Designing a minibinder against a bacterial ASCH domain protein

The target is a bacterial ASCH domain-containing protein. Its site is mostly loops, including the N-terminus, and mixes many arginines with hydrophobic side chains. All structures and outcomes here are computed, and none comes from an assay.

Target sequence: MMFARQLRARVRSGEITSSIRIWRSPRVRVGGRYPLLDGCIEVTRLEEIDLSDVTEAIAREGGFETLDALMETARHGRGERVFRVDFVFAPAAPDDAISDSDG

Starting binder, 73 residues: PPLPENLKLRLIWFQKDDNTYQFYFYNKKNGEEFYVYYTIYEGGEVEIEIEGDEPDEEELEEILYYIRKYVLQ

Structure prediction before any mutation:
């Protein structure tokens, strides 16, 4: 799950605990763990919402100054379905990542 | 599995989570980063989605060939 480079430290610190994603289908699951910096995020809630439910306040919760800034980033994905993803940061590496080698 | 050495793309990691593979790529030529989501549905239908700094069409074709030949086999 991609975060803009400038947001990653704020996710790690716990300042950012939600993100709006525009995907073709759900790409994460509740309980899923995904690498971020020196640890991971664990998804605590995944909810499909209407685009009209995405407010300026929700954009700021995700670390964007404006709704337009969020939409410019989120629409890079080519999807049409809007998801709210809630998560927490954990310092441990993801347990269910597939490793090829000496890791 | 390793990417071909002549590609400027580096696979940072990948993970299968339920029916979706997630691949995190770094492009050495320009420093861009992106995720490739590769979802396989029960009927065998595949859905592919990019998140981040989209690769060009040639790069995407090479990534998909790599995924199908070396990761999904």
């Amino acid at each position: 799950m991609m975060f803009a480079r400038q947001l990653r430290a704020r996710v790690r610190s716990g300042e950012i605990t939600s993100s709006i994603r525009i995907w073709r289908s759900p790409r994460v699951r509740v309980g899923g763990r995904y690498p971020l910096l020196d640890g991971c995020i664990e998804v605590t809630r995944l909810e499909e919402i209407d685009l009209s439910d995405v407010t300026e306040a929700i954009a700021r919760e995700g670390g964007f100054e404006t709704l337009d800034a969020l939409m410019e980033t989120a629409r890079h994905g080519r999807g049409e379905r809007v998801f709210r993803v809630d998560f927490v940061f954990a310092p441990a590496a993801p347990d269910d990542a597939i490793s090829d080698s000496d890791g | 599995p390793p990417l071909p050495e002549n590609l400027k793309l580096r696979l940072i990691w990948f993970q299968k989570d339920d029916n979706t593979y997630q691949f995190y790529f770094y492009n050495k030529k320009n420093g861009e980063e992106f995720y490739v989501y590769y979802t396989i549905y029960e009927g065998g239908e595949v859905e592919i989605e990019i998140e981040g700094d989209e690769p060009d069409e040639e790069e995407l074709e090479e990534i998909l060939y790599y995924i199908r030949k070396y990761v999904l086999q």

Each variant is built on the template, meaning the best design so far. Swaps are always in the binder, and target residues are marked as such.

1. Q15E/E49K/E51A. Q15 hydrogen-bonds to the backbone of target R33, while E49 and E51 form salt bridges with target R27 and R21, respectively. The variant shows much poorer predicted binding. It cannot be placed reliably, and trading acids for lysine and alanine probably suits these arginines badly.

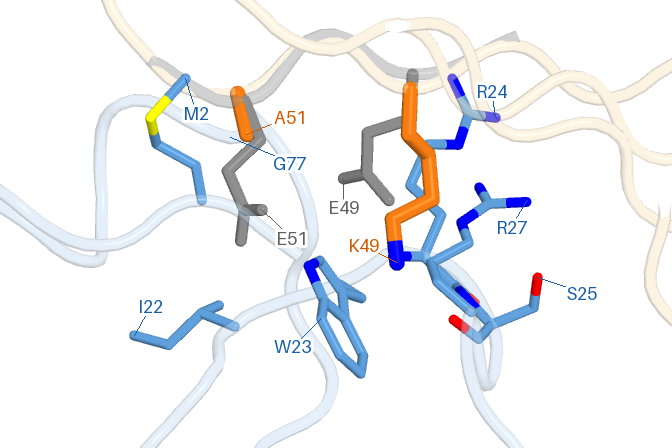
E49K/E51A laid onto the template's pose near target M2, W23 and R27, with old side chains gray, new ones orange and target residues blue. The close-ups each come from a single predicted structure, whose polar contacts are dashed; the text counts only contacts that most of the models share.

2. F34M/E51N. F34 grazes target M2, while E51 hydrogen-bonds to target W23 and the M2 backbone besides pairing with R21. Judged against the template, the pair diminishes predicted binding. The pose is uncertain, though neutral asparagine could not keep the salt bridge.

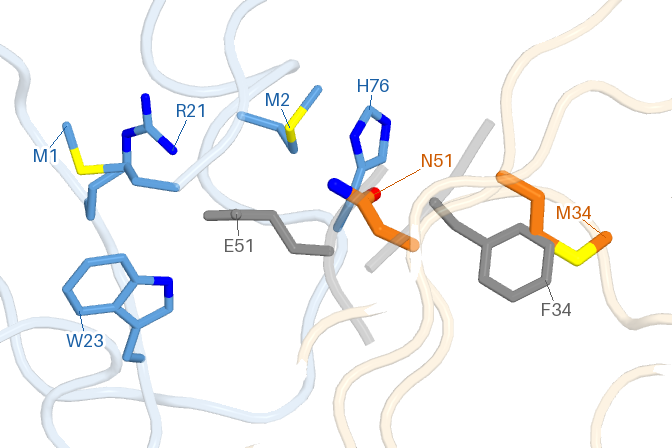
E51N/F34M near target M2, R21 and W23.

3. Y24A/E49Y. Y24 rests against target M2, and E49 lies along target W23, R24 and R27. Of template and variant, the better predicted binder is the template. No dependable pose emerges, and either lost packing at 24 or added bulk at 49 could be responsible.

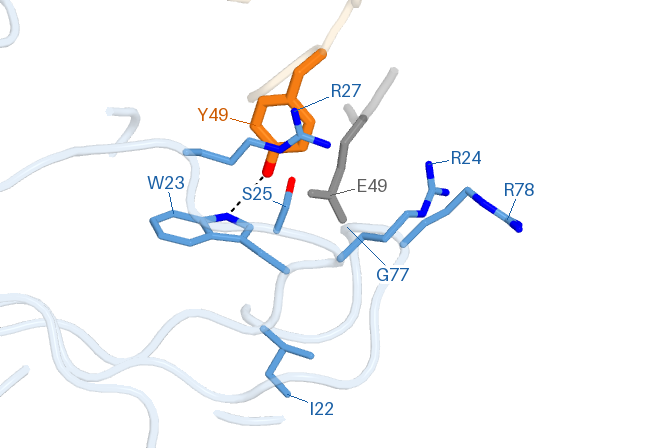
E49Y near target W23, R24 and R27.

4. Y24E/Y37V/E49Y. Y24 covers target M2, while Y37 and E49 both meet target R27. This variant shows much poorer modelled binding. Its placement is unresolved, but it gives up two rings that plausibly pad the interface.

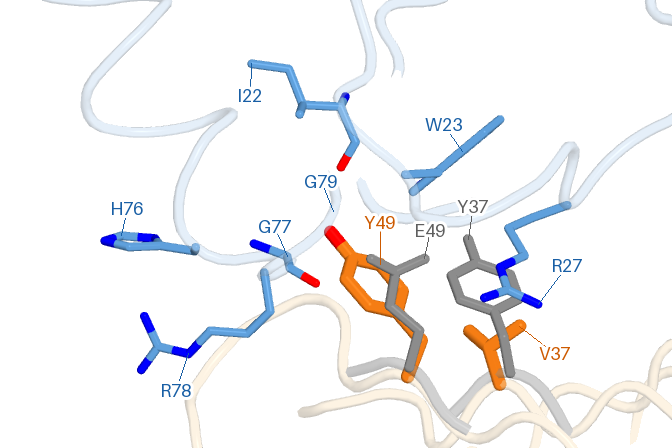
E49Y/Y37V laid onto the template's pose near target W23 and R27.

5. Q15E/D17E/E33H. Q15 bonds to the backbone of target R33, D17 pairs with target R29, and the binder's E33 bridges target R5 and R8. Relative to the template, these swaps greatly diminish predicted binding. With no trustworthy pose, the charge lost at 33 is only a suspect.

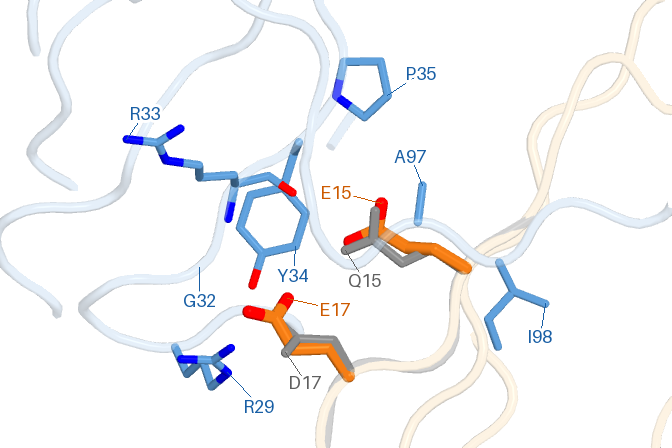
D17E/Q15E laid onto the template's pose near target R29, R33 and Y34.

6. Y37M/E51L. Y37 leans on target R27, and E51 links target M2, R21 and W23. The predictions favor the template by a wide margin. The variant finds no clear position, perhaps because leucine can make none of E51's side-chain polar bonds.

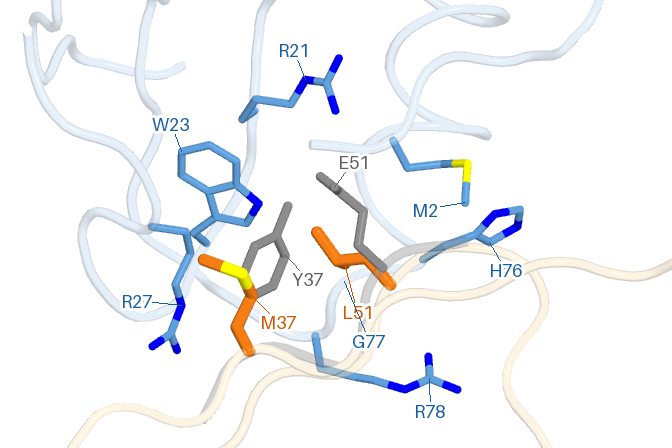
E51L/Y37M laid onto the template's pose near target R21, W23 and R27.

7. D17V/E33N. D17 engages target R29 and Y34, and E33 pairs with target R5 and R8. The variant shows poorer predicted binding. Its pose is doubtful, but both swaps neutralize acids facing arginines, a likely cost.

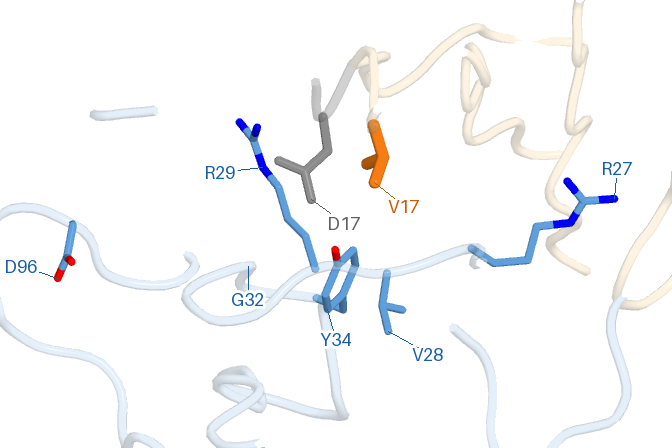
D17V near target R29 and Y34.

8. R10Y/Q22Y. R10 has no lasting contact, while Q22 touches target Y34 and bonds to the backbone at target M1 and R27. Compared with the template, predicted binding is about unchanged, and the template stays. Y10 remains idle, Y22 keeps only the R27 bond, and D17 leaves target Y34. Those lost contacts appear to matter little.

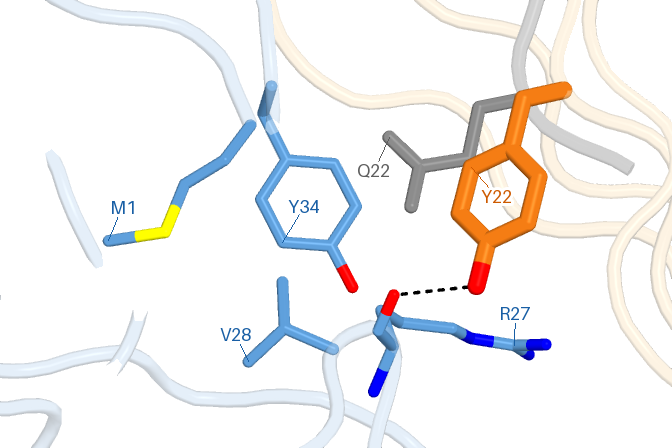
Q22Y near target M1, R27 and Y34.

9. Y35V/E49T. Y35 sits against target M1 and M2, and E49 has its salt bridge to target R27 and bonds to the backbone at target R24 and G79. The variant is by far the better predicted binder and becomes the template. Both new residues touch the target only lightly, but the binder shifts, letting Y24 bond to the backbone of target M1 and reach P35. Smaller, strand-friendly side chains may let the sheet settle better. Evidently the acid at 49 is dispensable, at least alongside V35.

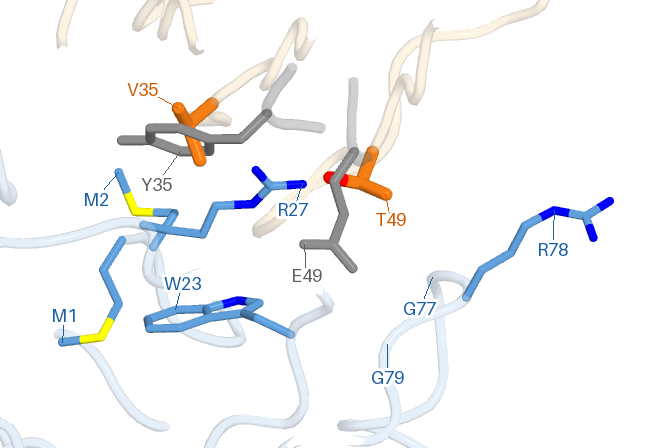
E49T/Y35V near target M1, M2 and R27.

10. E32S/E51L/G52Q. E32 brushes target R5, G52 skims target M2, F3 and R8, and E51 retains its polar network. The variant shows much poorer predicted binding. It has no reliable pose; losing that network or crowding the glycine's space could explain the drop.

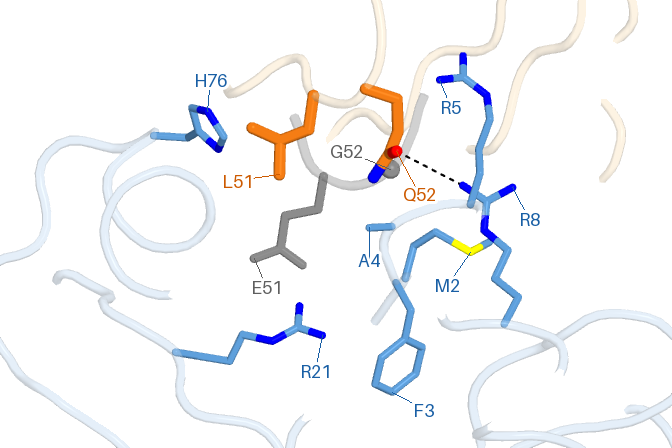
E51L/G52Q near target M2, F3 and R21.

11. F14Y/E33N. F14 now contacts target D100, while E33 lies against target M2 and bonds through its own backbone to target R8. Against the template, the pair diminishes modelled binding. The binder moves: Y14 loses contact, N33 touches target M2 and P35, and D17's bridge to target R29 breaks. Less negative charge may again be part of the cost.

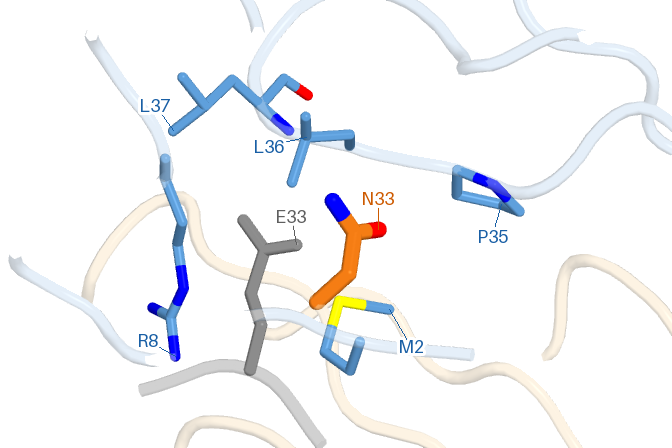
E33N near target M2, R8 and P35.

12. F34I/V35P. F34 just reaches target M2, and V35 target M1 and M2. The template is the much better predicted binder. The variant's position is unclear, but proline lacks a backbone NH and probably disrupts this strand.

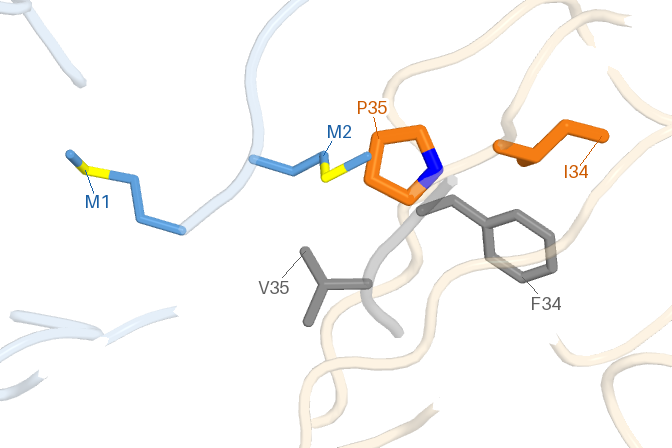
V35P/F34I near target M1 and M2.

13. E51Y/D53S. E51 ties together target M2, R21 and W23, and D53 bridges target R5 and R8. The variant shows much poorer computed binding. In a shifted pose, Y51 rests only on target H76 and S53 makes no stable contact. New packing elsewhere apparently cannot repay the lost salt bridges.

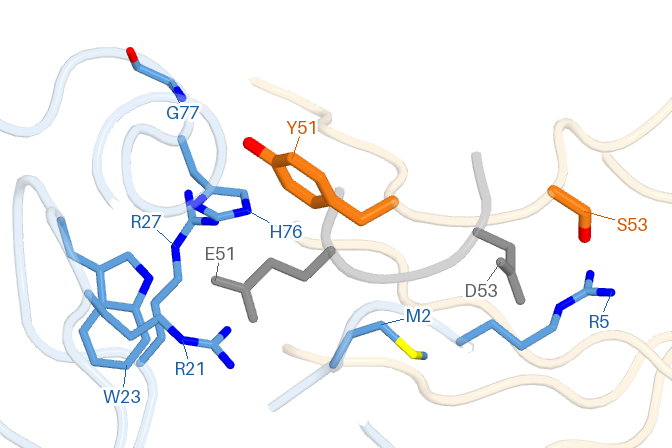
E51Y/D53S near target R5, R21 and H76.

14. F14I/F34Y/E51I. F14 meets target D100, F34 grazes target M2, and E51 pairs with target R21. Judged against the template, the swaps sharply diminish predicted binding. No firm pose results, though isoleucine, like every replacement tried at 51, lacks the charge to match that arginine.

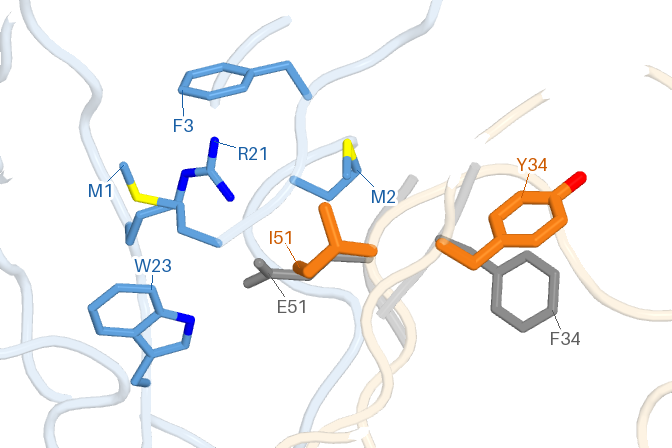
E51I/F34Y laid onto the template's pose near target M2, R21 and W23.

15. E32D/L64K. E32 only brushes target R5, and L64, in the helix, has no regular target contact. The better predicted binder is the variant, which becomes the template. D32 forms a salt bridge with target R5, while K64 stays off the interface. The shorter acid may place its charge better, though the two swaps are not tested apart.

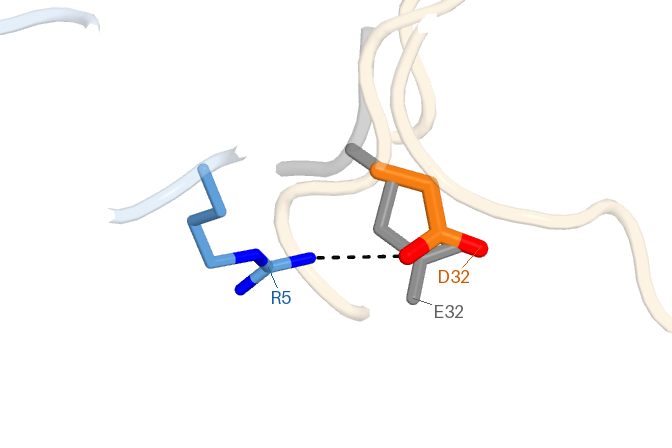
E32D beside target R5.

16. W13Q/D18Y/T39S. W13 lies on target Y34 and P35, D18 has no persistent partner, and T39 hydrogen-bonds to target R27. The variant shows better predicted binding and is carried forward. Y18 settles against target P26, R27 and V28, bonding to the V28 backbone, and S39 keeps the R27 bond. As the pose shifts, Q13 makes little contact, R10 and L11 take over target P35, and D17 loses target R29. The new aromatic contact and the repacking could both contribute.

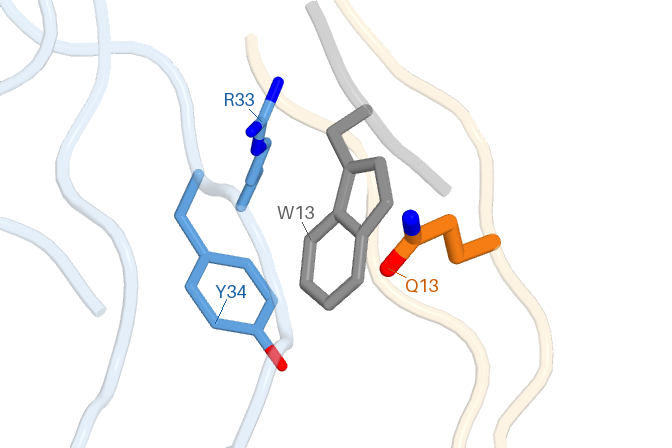
W13Q near target R33 and Y34, with the old binder laid onto the new pose.

17. K28R/E33L. K28 has no stable contact, while E33 now touches target M2 and L37 and bonds to the L37 backbone. Relative to the template, the pair diminishes predicted binding. R28 stays idle, and L33 keeps target M2 and R8 but loses L37. The binder shifts and R10 and L11 leave target P35, suggesting that the glutamate helps hold this edge.

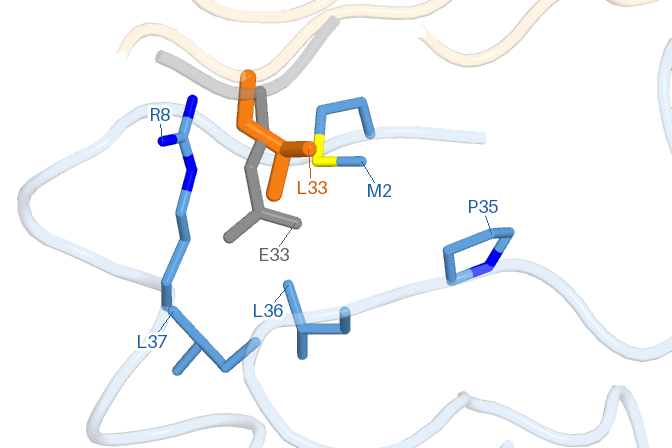
E33L near target M2, P35 and L37.

18. E33L/E57A/E59R. E33 holds target L37, whereas the helix residues E57 and E59 make no sustained contact. Of the two designs, the predictions prefer the template. A57 and R59 gain no partners, and the contacts of 33, R10 and L11 around target P35 and L37 again disappear, probably because leucine's side chain cannot hydrogen-bond.

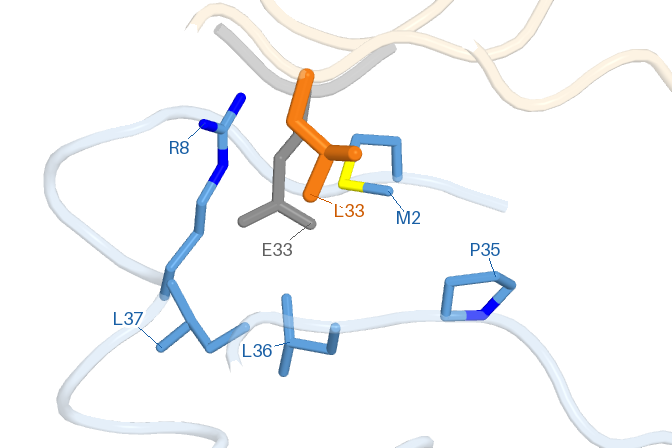
E33L near target R8, P35 and L37.

19. K29E/E33L/K69R. E33 is the only one of these with steady contacts, at target M2, R8 and L37. The variant shows poorer modelled binding. E29 and R69 do not engage, and the same edge lets go even as Q13 picks up target P35. The same loss with different companion swaps points to E33L.

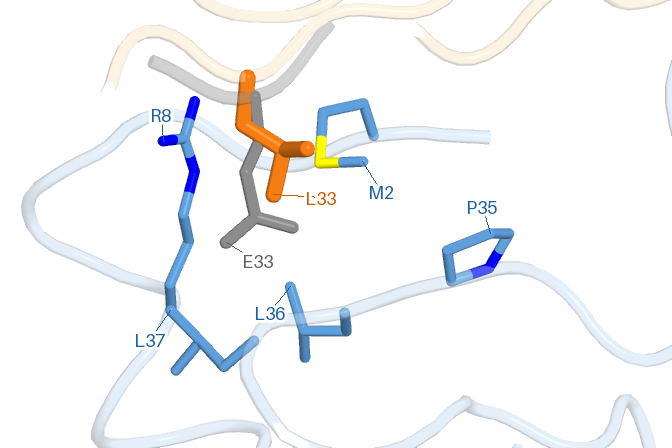
E33L near target M2, R8 and L37.

The best design overall is variant 16, carrying W13Q/D18Y/E32D/Y35V/T39S/E49T/L64K. It is predicted to bind far better than the start, with a confidently modelled interface.

Final sequence: PPLPENLKLRLIQFQKDYNTYQFYFYNKKNGDEFVVYYSIYEGGEVEITIEGDEPDEEELEEIKYYIRKYVLQ

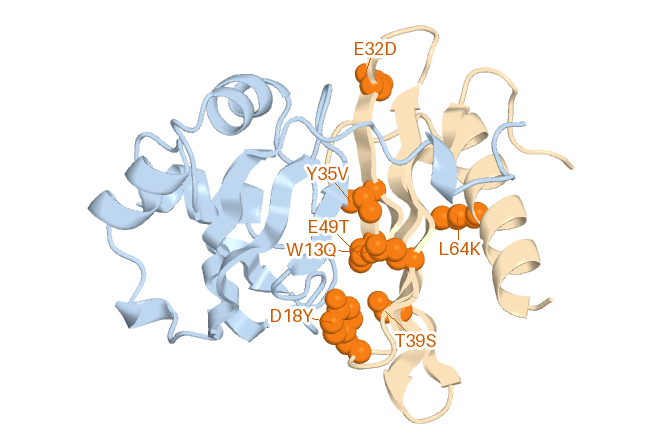
The final complex, target pale blue and binder pale orange, with side chains that differ from the start as orange spheres.

The predictions favor a binder sheet that offers well-placed acids to the target's arginines. Keep E51 for target R21, W23 and M2, and E33 for the edge at target L37. Every variant replacing either fares worse, although always with other swaps present. D32 and D53 serve target R5, with D53 also reaching R8, while E45 and E47 together cover target R24, R78 and R27.

Around those charges, the models favor aromatic side chains: Y18 on target P26 to V28, Y24 on target M2, Y34 and P35, and Y37 on target R27. R10 and L11 cover target P35, and a small hydroxyl at 39 bonds to target R27. Compact residues at 35 and 49, here valine and threonine together, bring the largest predicted gain despite giving up a salt bridge. Avoid uncharged replacements at 33 and 51, proline at 35, and probably lysine or tyrosine at 49.